# Fitting a nanobody to a TerB family protein

How can one binder suit a surface that mixes aromatic rings, charged side chains and the backbone of a strand? Rings favor close packing, while charges and backbone groups need polar partners when they give up water. This site belongs to a TerB family tellurite resistance protein from Bacillota, and our binder is a nanobody. Every structure and binding effect described here is computed, not measured.

Target sequence, possibly a single domain: MDFFSKDQSFHTSSKYEPIYQFFNTKYKIGYKDLFLVCAAIGAKNDKRTQPLDQKGREFRSSFFSDKERKLVYSIILNDEEKGKNLESFSNSEFPKVARKLLQEYAEGGMDLLIEKVFKEKWNGHSLDDDHDRYEIDLLKYILADYKEVPF

Starting nanobody: QVQLVESGGGLVQAGGSLRLSCAASGLTFSLYFMGWFRQAPGKEREFVAAIDRDGRTAYADSVKGRFTISRDNSKNTQYLQMNSLKPEDTAVYYCAARLPDASLRPEDFDYWGQGTQVTVSS

Folding the sequences together gives this model.
């Protein structure tokens, strides 16, 4: 369990940069914060998606709060493929596996938000900026889905 | 108006140390994510170190173990202690500030100082 013994770089996908920027600009929700929300949603729903790329926003795990670190560990250790197999937690492998897993869950979580929350308000390039309830819509979705998601 | 003012730069021999300071005014310093960037002649501005509101830090790989960022909220000042300096550390060093986020790209920082020259001779 030494994921946080070295600083890790995470990236959002450029595919969803307009959504990350919209939430940041309109609601002052940080890129790290929305990324972790999406990762939690993906993990809760067992939805992983290979990210389009790693050309979005970069952020470092050294800035995760204690709560966020606990969330990250819960996502990694509860994953059925990688998290439950203790033999895959070598010092050299674990950081790579954890970073990949979180980024896949974040992409999958955003896919779910598009499917279940944003729907037609996402046109493939931008969110409909006439709608002003996205933050509330997101919170309602999370509450309906599961209360254990940290948020 | 927000001002970030760097000091402590200068000429130093390889293996030596310098301590940079950045005094901030016109913002609520304790709420800000603070950083140091540097730019060598003919190169892009690059990340050096950052410190969040709670004192958590991150470093570029090229300076890790040699540089230490810190902050004193009572003095509205951040610091960069630079030890074991190398000629490759020669650059203009910039203080930067932003509202909290983990992004370390220069374009995501809202406020910048004018820079202080650090020159490391062999």
């Amino acid at each position: 369990m030494d994921f946080f013994s070295k600083d890790q770089s995470f990236h959002t996908s450029s595919k969803y940069e307009p959504i990350y920027q919209f939430f940041n600009t309109k609601y002052k929700i940080g890129y790290k914060d929305l990324f972790l929300v999406c990762a939690a949603i993906g993990a809760k729903n067992d939805k992983r998606t290979q990210p389009l790329d790693q050309k979005g926003r970069e952020f470092r795990s050294s800035f995760f709060s204690d709560k966020e670190r606990k969330l990250v560990y819960s996502i990694i250790l509860n994953d059925e493929e990688k998290g439950k197999n203790l033999e895959s937690f070598s010092n050299s492998e674990f950081p790579k596996v954890a970073r990949k897993l979180l980024q896949e869950y974040a992409e999958g979580g955003m896919d779910l938000l598009i499917e279940k929350v944003f729907k037609e308000k996402w046109n493939g390039h931008s969110l409909d900026d006439d709608h002003d309830r996205y933050e509330i819509d997101l919170l309602k979705y999370i509450l309906a889905d599961y209360k254990e998601v940290p948020f | 108006q927000v001002q970030l003012v760097e000091s402590g730069g200068g000429l130093v021999q390889a293996g030596g140390s310098l301590r940079l300071s950045c005094a901030a005014s016109g913002l609520t310093f304790s709420l800000y994510f603070m950083g140091w960037f540097r730019q060598a002649p003919g190169k892009e501005r690059e990340f050096v170190a950052a410190i969040d509101r709670d004192g958590r830090t991150a470093y570029a790989d090229s300076v890790k173990g040699r540089f230490t960022i810190s902050r004193d909220n009572s003095k509205n000042t951040q610091y960069l202690q630079m030890n074991s300096l190398k000629p490759e550390d020669t650059a203009v060093y910039y203080c930067a500030a932003r509202l909290p986020d983990a992004s370390l790209r220069p374009e995501d920082f809202d406020y910048w100082g004018q820079g202080t020259q650090v020159t490391v001779s062999s």

Numbering is sequential along each chain and follows no antibody scheme. Target residues are called so, and all others are the nanobody's. Each mutant is built on, and compared with, the best design so far.

## Asp101 to Lys

Asp101, in the CDR3 loop, rests against target Gly30 and Tyr31 and hydrogen-bonds to the latter's backbone. What happens if it becomes Lys?

The mutant ranks lower, with no reliable placement on the target. Lysine's side chain cannot accept a hydrogen bond, and its positive charge may sit poorly near target Lys32.

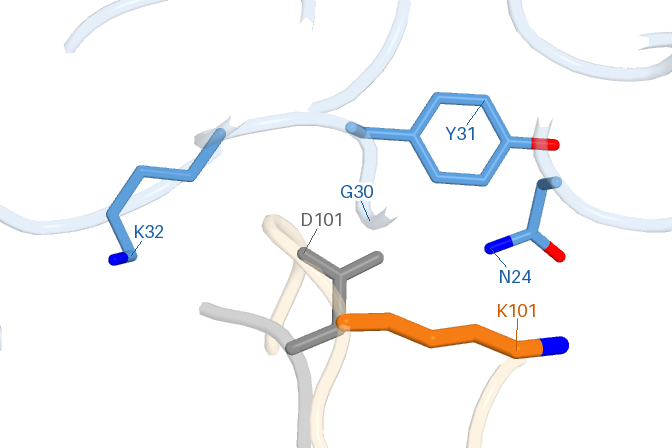
Asp101 to Lys, overlaid on the earlier pose near target Gly30 to Lys32, with the old side chain gray, the new one orange and target residues blue. The close-ups each come from a single predicted structure, whose polar contacts are dashed; the discussion ignores those that don't recur across predictions.

## Ala58 to Val and Leu104 to Ile

Ala58, in CDR2, touches target Arg60 and Phe63, while Leu104, in CDR3, touches target Arg60. How do Val at 58 and Ile at 104 fare?

Together they are predicted to diminish binding, and the docking becomes uncertain. Both branch close to the backbone, so either might crowd the interface.

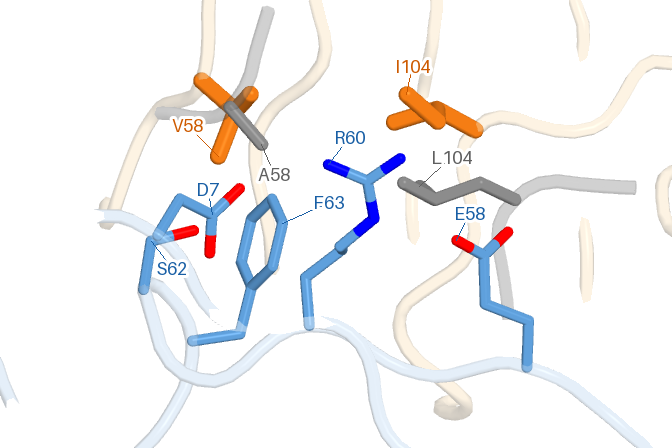
Ala58 to Val and Leu104 to Ile, near target Glu58, Arg60 and Phe63.

## Arg105 to Asn

Arg105, in CDR3, lies against another arginine, target Arg57. What does Asn do in its place?

It is predicted to boost binding greatly, and it is carried forward. Asn105 still touches target Arg57 and hydrogen-bonds to the backbone of target Glu58. Glu107 also gains a salt bridge to target Arg57. Removing the repulsion probably lets this acidic loop settle around the target's positive charge.

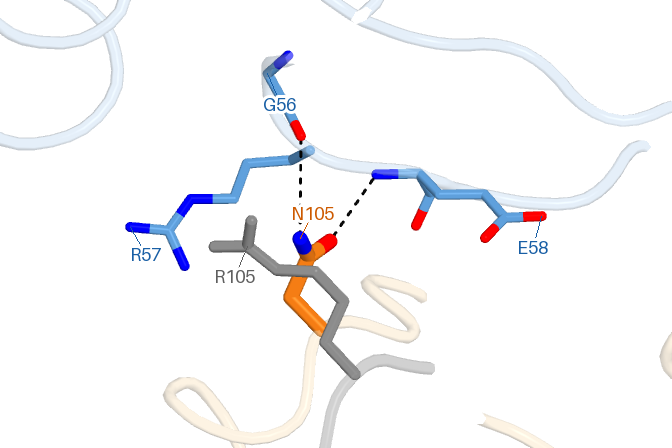
Arg105 to Asn, beside target Gly56, Arg57 and Glu58.

## Tyr59 to Glu and Asn105 to Ser

Tyr59, in CDR2, hydrogen-bonds through its backbone to target Arg60, and Asn105 contacts target Arg57 and Glu58. What follows from Glu at 59 and Ser at 105?

The ranking hardly moves, and neither is kept. Glu59 retains the backbone bond, while Ser105 only grazes the target. This suggests that losing arginine mattered more at 105 than gaining asparagine's hydrogen bond.

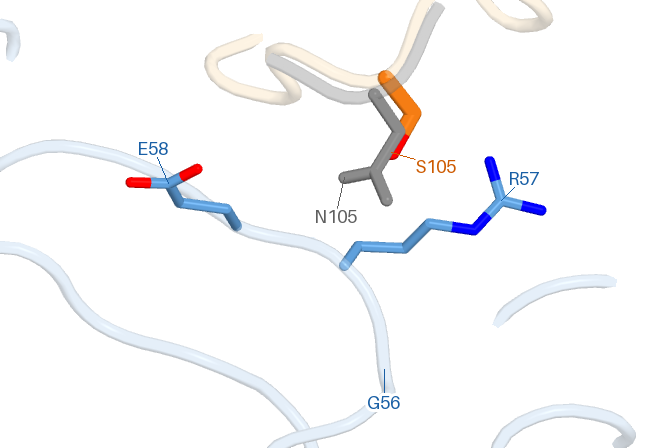
Asn105 to Ser, beside target Gly56, Arg57 and Glu58.

## Ala102 to Thr and Leu104 to Ile

Ala102, in CDR3, touches target Lys32 and Phe63. Leu104 now lies against target Glu58 and Arg60, sharing a backbone hydrogen bond with the former. How does the loop take Thr at 102 and Ile at 104?

This mutant ranks higher, and both replacements stay. Thr102 touches target Phe63, and Ile104 keeps leucine's contacts, so no new contact explains the gain. Branched side chains may favor an extended loop alongside the target's strand. Ile104 is evidently tolerated here, which makes Val58 the likelier cause of the earlier loss.

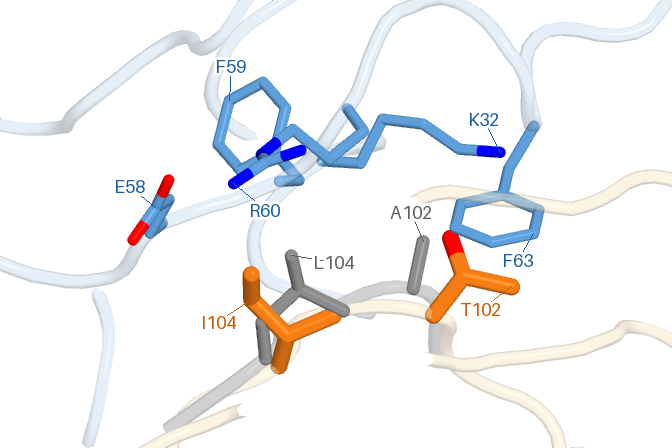
Ala102 to Thr and Leu104 to Ile, near target Lys32, Glu58, Arg60 and Phe63.

## Asp101 to Lys

In the altered loop, Asp101 touches target Gly30 and bonds to the backbone of target Tyr31. How does Lys fare in this setting?

It is predicted to bind far more weakly, with no dependable pose. The reversed charge and the lost hydrogen bond are both plausible causes.

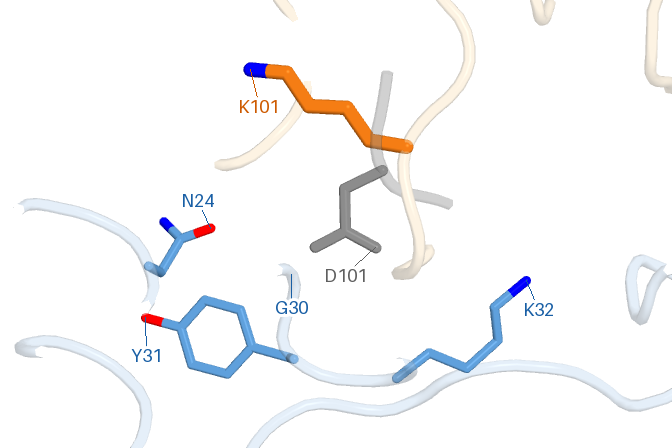
Asp101 to Lys, near target Asn24, Gly30, Tyr31 and Lys32.

## Asp101 to Lys and Ser103 to Thr

Asp101 has those same contacts, while Ser103, also in CDR3, only brushes target Tyr31, Glu58 and Phe59. What if Lys at 101 comes with Thr at 103?

The pair ranks much worse and cannot be placed reliably. Lys101 alone does as much, so we learn little about Thr103.

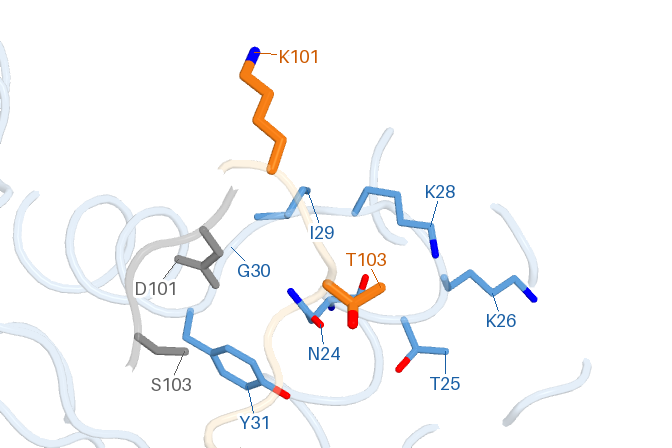
Asp101 to Lys and Ser103 to Thr, overlaid on the earlier pose near target Asn24, Gly30 and Tyr31.

## Asp52 to His and Asp108 to Glu

Asp52, in CDR2, touches target Phe63, and Asp108, in CDR3, forms a salt bridge with target Arg57. What do His at 52 and Glu at 108 bring?

The mutant ranks worse. His52 still meets target Phe63, but Glu108 leaves the salt bridge to bond with target Asn24 and touch target Tyr31. Asp101 loses its contacts, while Arg56 gains bonds to the backbone of target Ser62 and Phe64. The longer acid may pull CDR3 out of position, though His52 could contribute.

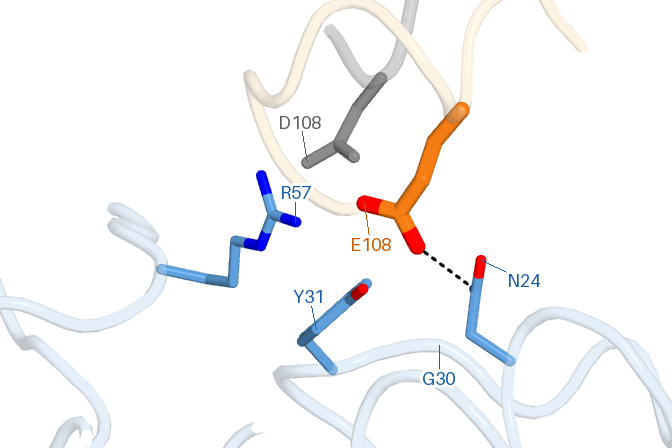
Asp108 to Glu, among target Asn24, Gly30, Tyr31 and Arg57.

## Ala58 to Asp and Asp101 to Thr

Ala58 sits against target Arg60 and Phe63, and Asp101 against target Gly30 and Tyr31. What results from Asp at 58 and Thr at 101?

Predicted binding is greatly diminished, and no convincing pose emerges. Burying a charge against a ring could be costly, as could removing the acid at 101; this mutant cannot separate them.

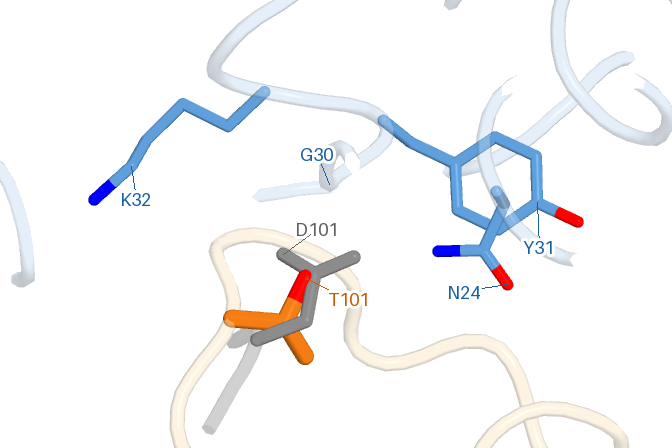
Asp101 to Thr, overlaid on the earlier pose near target Gly30, Tyr31 and Lys32.

## Arg56 to Asn and Ser103 to Thr

Arg56, in CDR2, touches target Ser62 and Phe63 and lies near target Arg69. Ser103 makes only glancing contact. How do Asn at 56 and Thr at 103 compare?

They are predicted to bind more tightly, and both are carried forward. Asn56 keeps contact with target Phe63, while Thr103 nestles against target Tyr31, Arg57 and Glu58. Relief of charge repulsion, packing by the added methyl group, or both may be responsible.

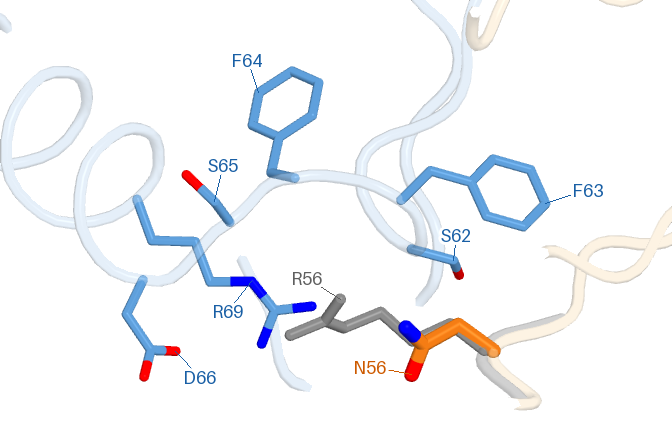
Arg56 to Asn, near target Ser62, Phe63 and Arg69.

## Thr57 to Asp and Asp101 to Lys

Thr57, in CDR2, bonds through its backbone to target Ser62. Asp101 now only skims target Asn24, Gly30 and Tyr31. What comes of Asp at 57 with Lys at 101?

The mutant ranks far lower, without a trustworthy pose. Its history makes Lys101 the main suspect.

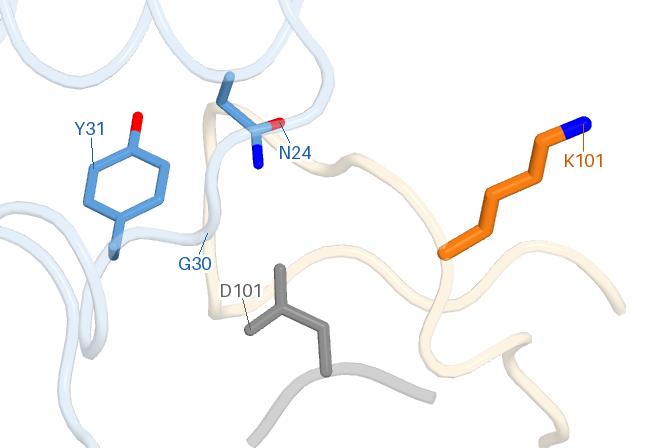
Asp101 to Lys, overlaid on the earlier pose near target Asn24, Gly30 and Tyr31.

## Asn105 to Arg and Asp108 to Trp

Asn105 touches target Arg57 and bonds to target Glu58, while Asp108 forms its salt bridge with target Arg57. What about Arg at 105 and Trp at 108?

The pair is predicted to bind much more weakly, and its placement is uncertain. Restoring a like charge while swapping an acid for a bulky ring probably leaves target Arg57 poorly partnered.

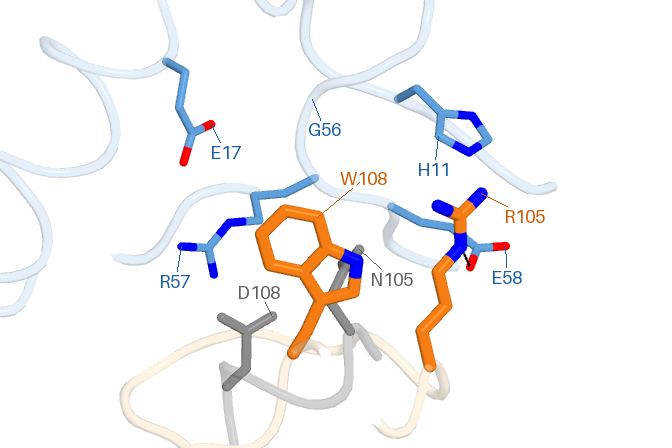
Asn105 to Arg and Asp108 to Trp, near target Gly56, Arg57 and Glu58.

## Thr57 to Asp and Pro100 to Ser

Thr57 makes its backbone bond to target Ser62, and Pro100, in CDR3, has no lasting target contact. How do Asp at 57 and Ser at 100 fare?

Predicted binding is essentially unchanged, and neither is adopted. Asp57 keeps the bond, which needs no particular side chain, and Ser100 makes no lasting contact either.

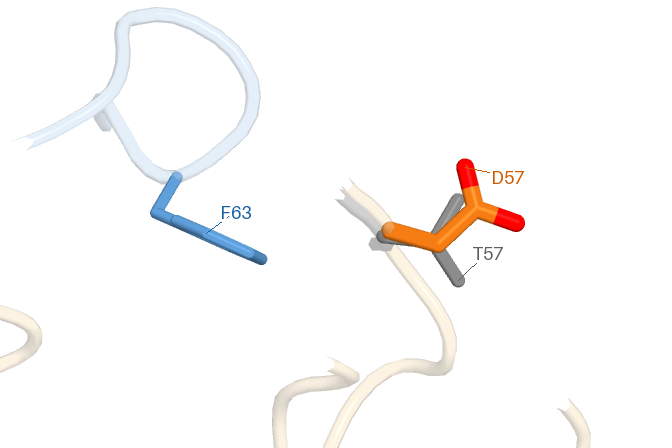
Thr57 to Asp, near target Phe63.

## Leu99 to Asp and Asp101 to Lys

Leu99, in CDR3, makes no sustained target contact, and Asp101 only light ones. What happens with Asp at 99 and Lys at 101?

This mutant ranks much lower and lacks a reliable pose. An acid two positions away apparently cannot make up for Lys101.

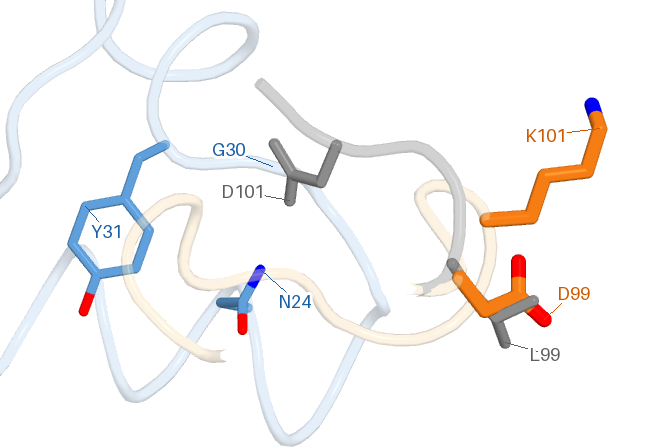
Leu99 to Asp and Asp101 to Lys, overlaid on the earlier pose near target Asn24, Gly30 and Tyr31.

## Thr102 to Pro

Thr102 now touches target Lys32 and Phe63. What does a rigid Pro do there?

It ranks about level, so Thr102 stays. Pro102 keeps both contacts, although Thr103 loses its contact with target Glu58. Threonine's hydroxyl therefore seems dispensable.

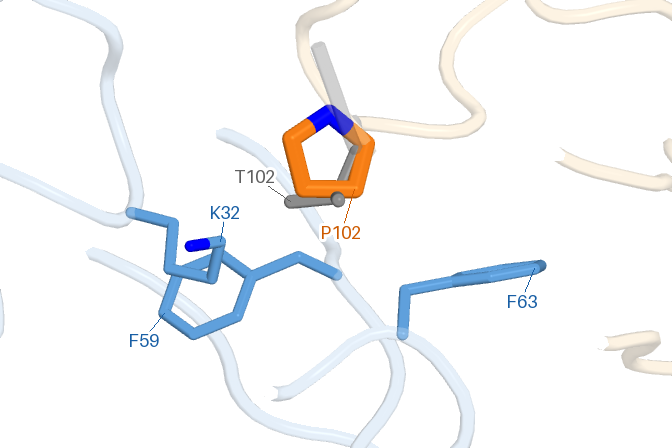
Thr102 to Pro, near target Lys32, Phe59 and Phe63.

## Asp101 to Lys

Asp101 still only skims target Asn24, Gly30 and Tyr31. What does Lys do here on its own?

It is predicted to diminish binding sharply, leaving no credible pose. Such faint contacts do not explain the loss; charge or loop shape may matter more.

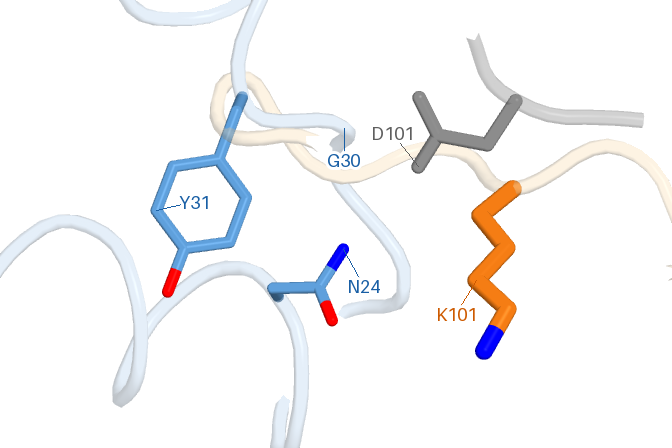
Asp101 to Lys, overlaid on the earlier pose beside target Asn24, Gly30 and Tyr31.

## Pro100 to Ser and Asp101 to Lys

Pro100 has no stable contact, and Asp101 lies lightly against the target. What follows from Ser at 100 with Lys at 101?

The mutant ranks far worse, with its docking unresolved. Any flexibility that serine adds seems insufficient to accommodate the lysine.

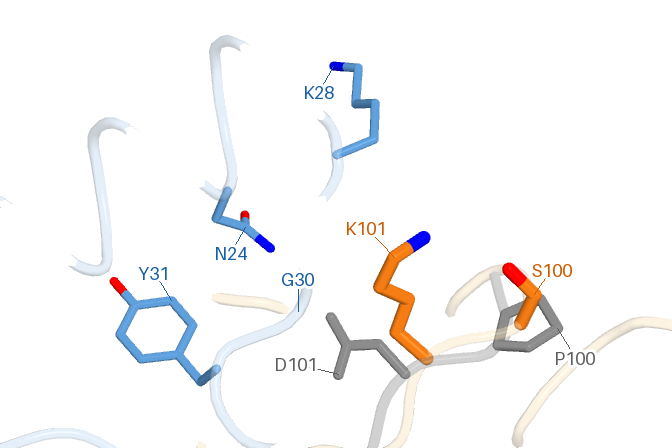
Pro100 to Ser and Asp101 to Lys, overlaid on the earlier pose near target Lys28, Gly30 and Tyr31.

## What the target wants

The best design overall carries Arg56 to Asn, Ala102 to Thr, Ser103 to Thr, Leu104 to Ile and Arg105 to Asn. It ranks far better than the start, with a confidently predicted interface.

Final nanobody: QVQLVESGGGLVQAGGSLRLSCAASGLTFSLYFMGWFRQAPGKEREFVAAIDRDGNTAYADSVKGRFTISRDNSKNTQYLQMNSLKPEDTAVYYCAARLPDTTINPEDFDYWGQGTQVTVSS

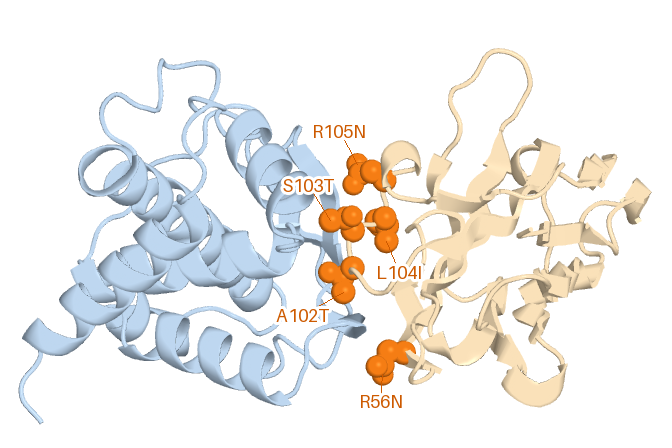
The whole final complex, target pale blue and nanobody pale orange, with side chains that differ from the start as orange spheres.

The predictions favor enclosing target Phe63 with Phe33, Ala50, Asp52, Asn56, Ala58 and Thr102. Position 58 seems best kept small, and 102 accepts compact Thr or Pro. Positions 57 and 59 bond to target Ser62 and Arg60 through their backbones and tolerate acidic side chains. Along the target's strand, the predictions favor branched Thr103 and Ile104, a small neutral polar residue at 105, and Glu107 and Asp108 as partners for target Arg57.

They argue most clearly against Lys in place of Asp101 and against Arg at 105. Arg at 56, larger residues at 58 and replacements of Asp108 also look unfavorable, though that evidence comes only from paired replacements.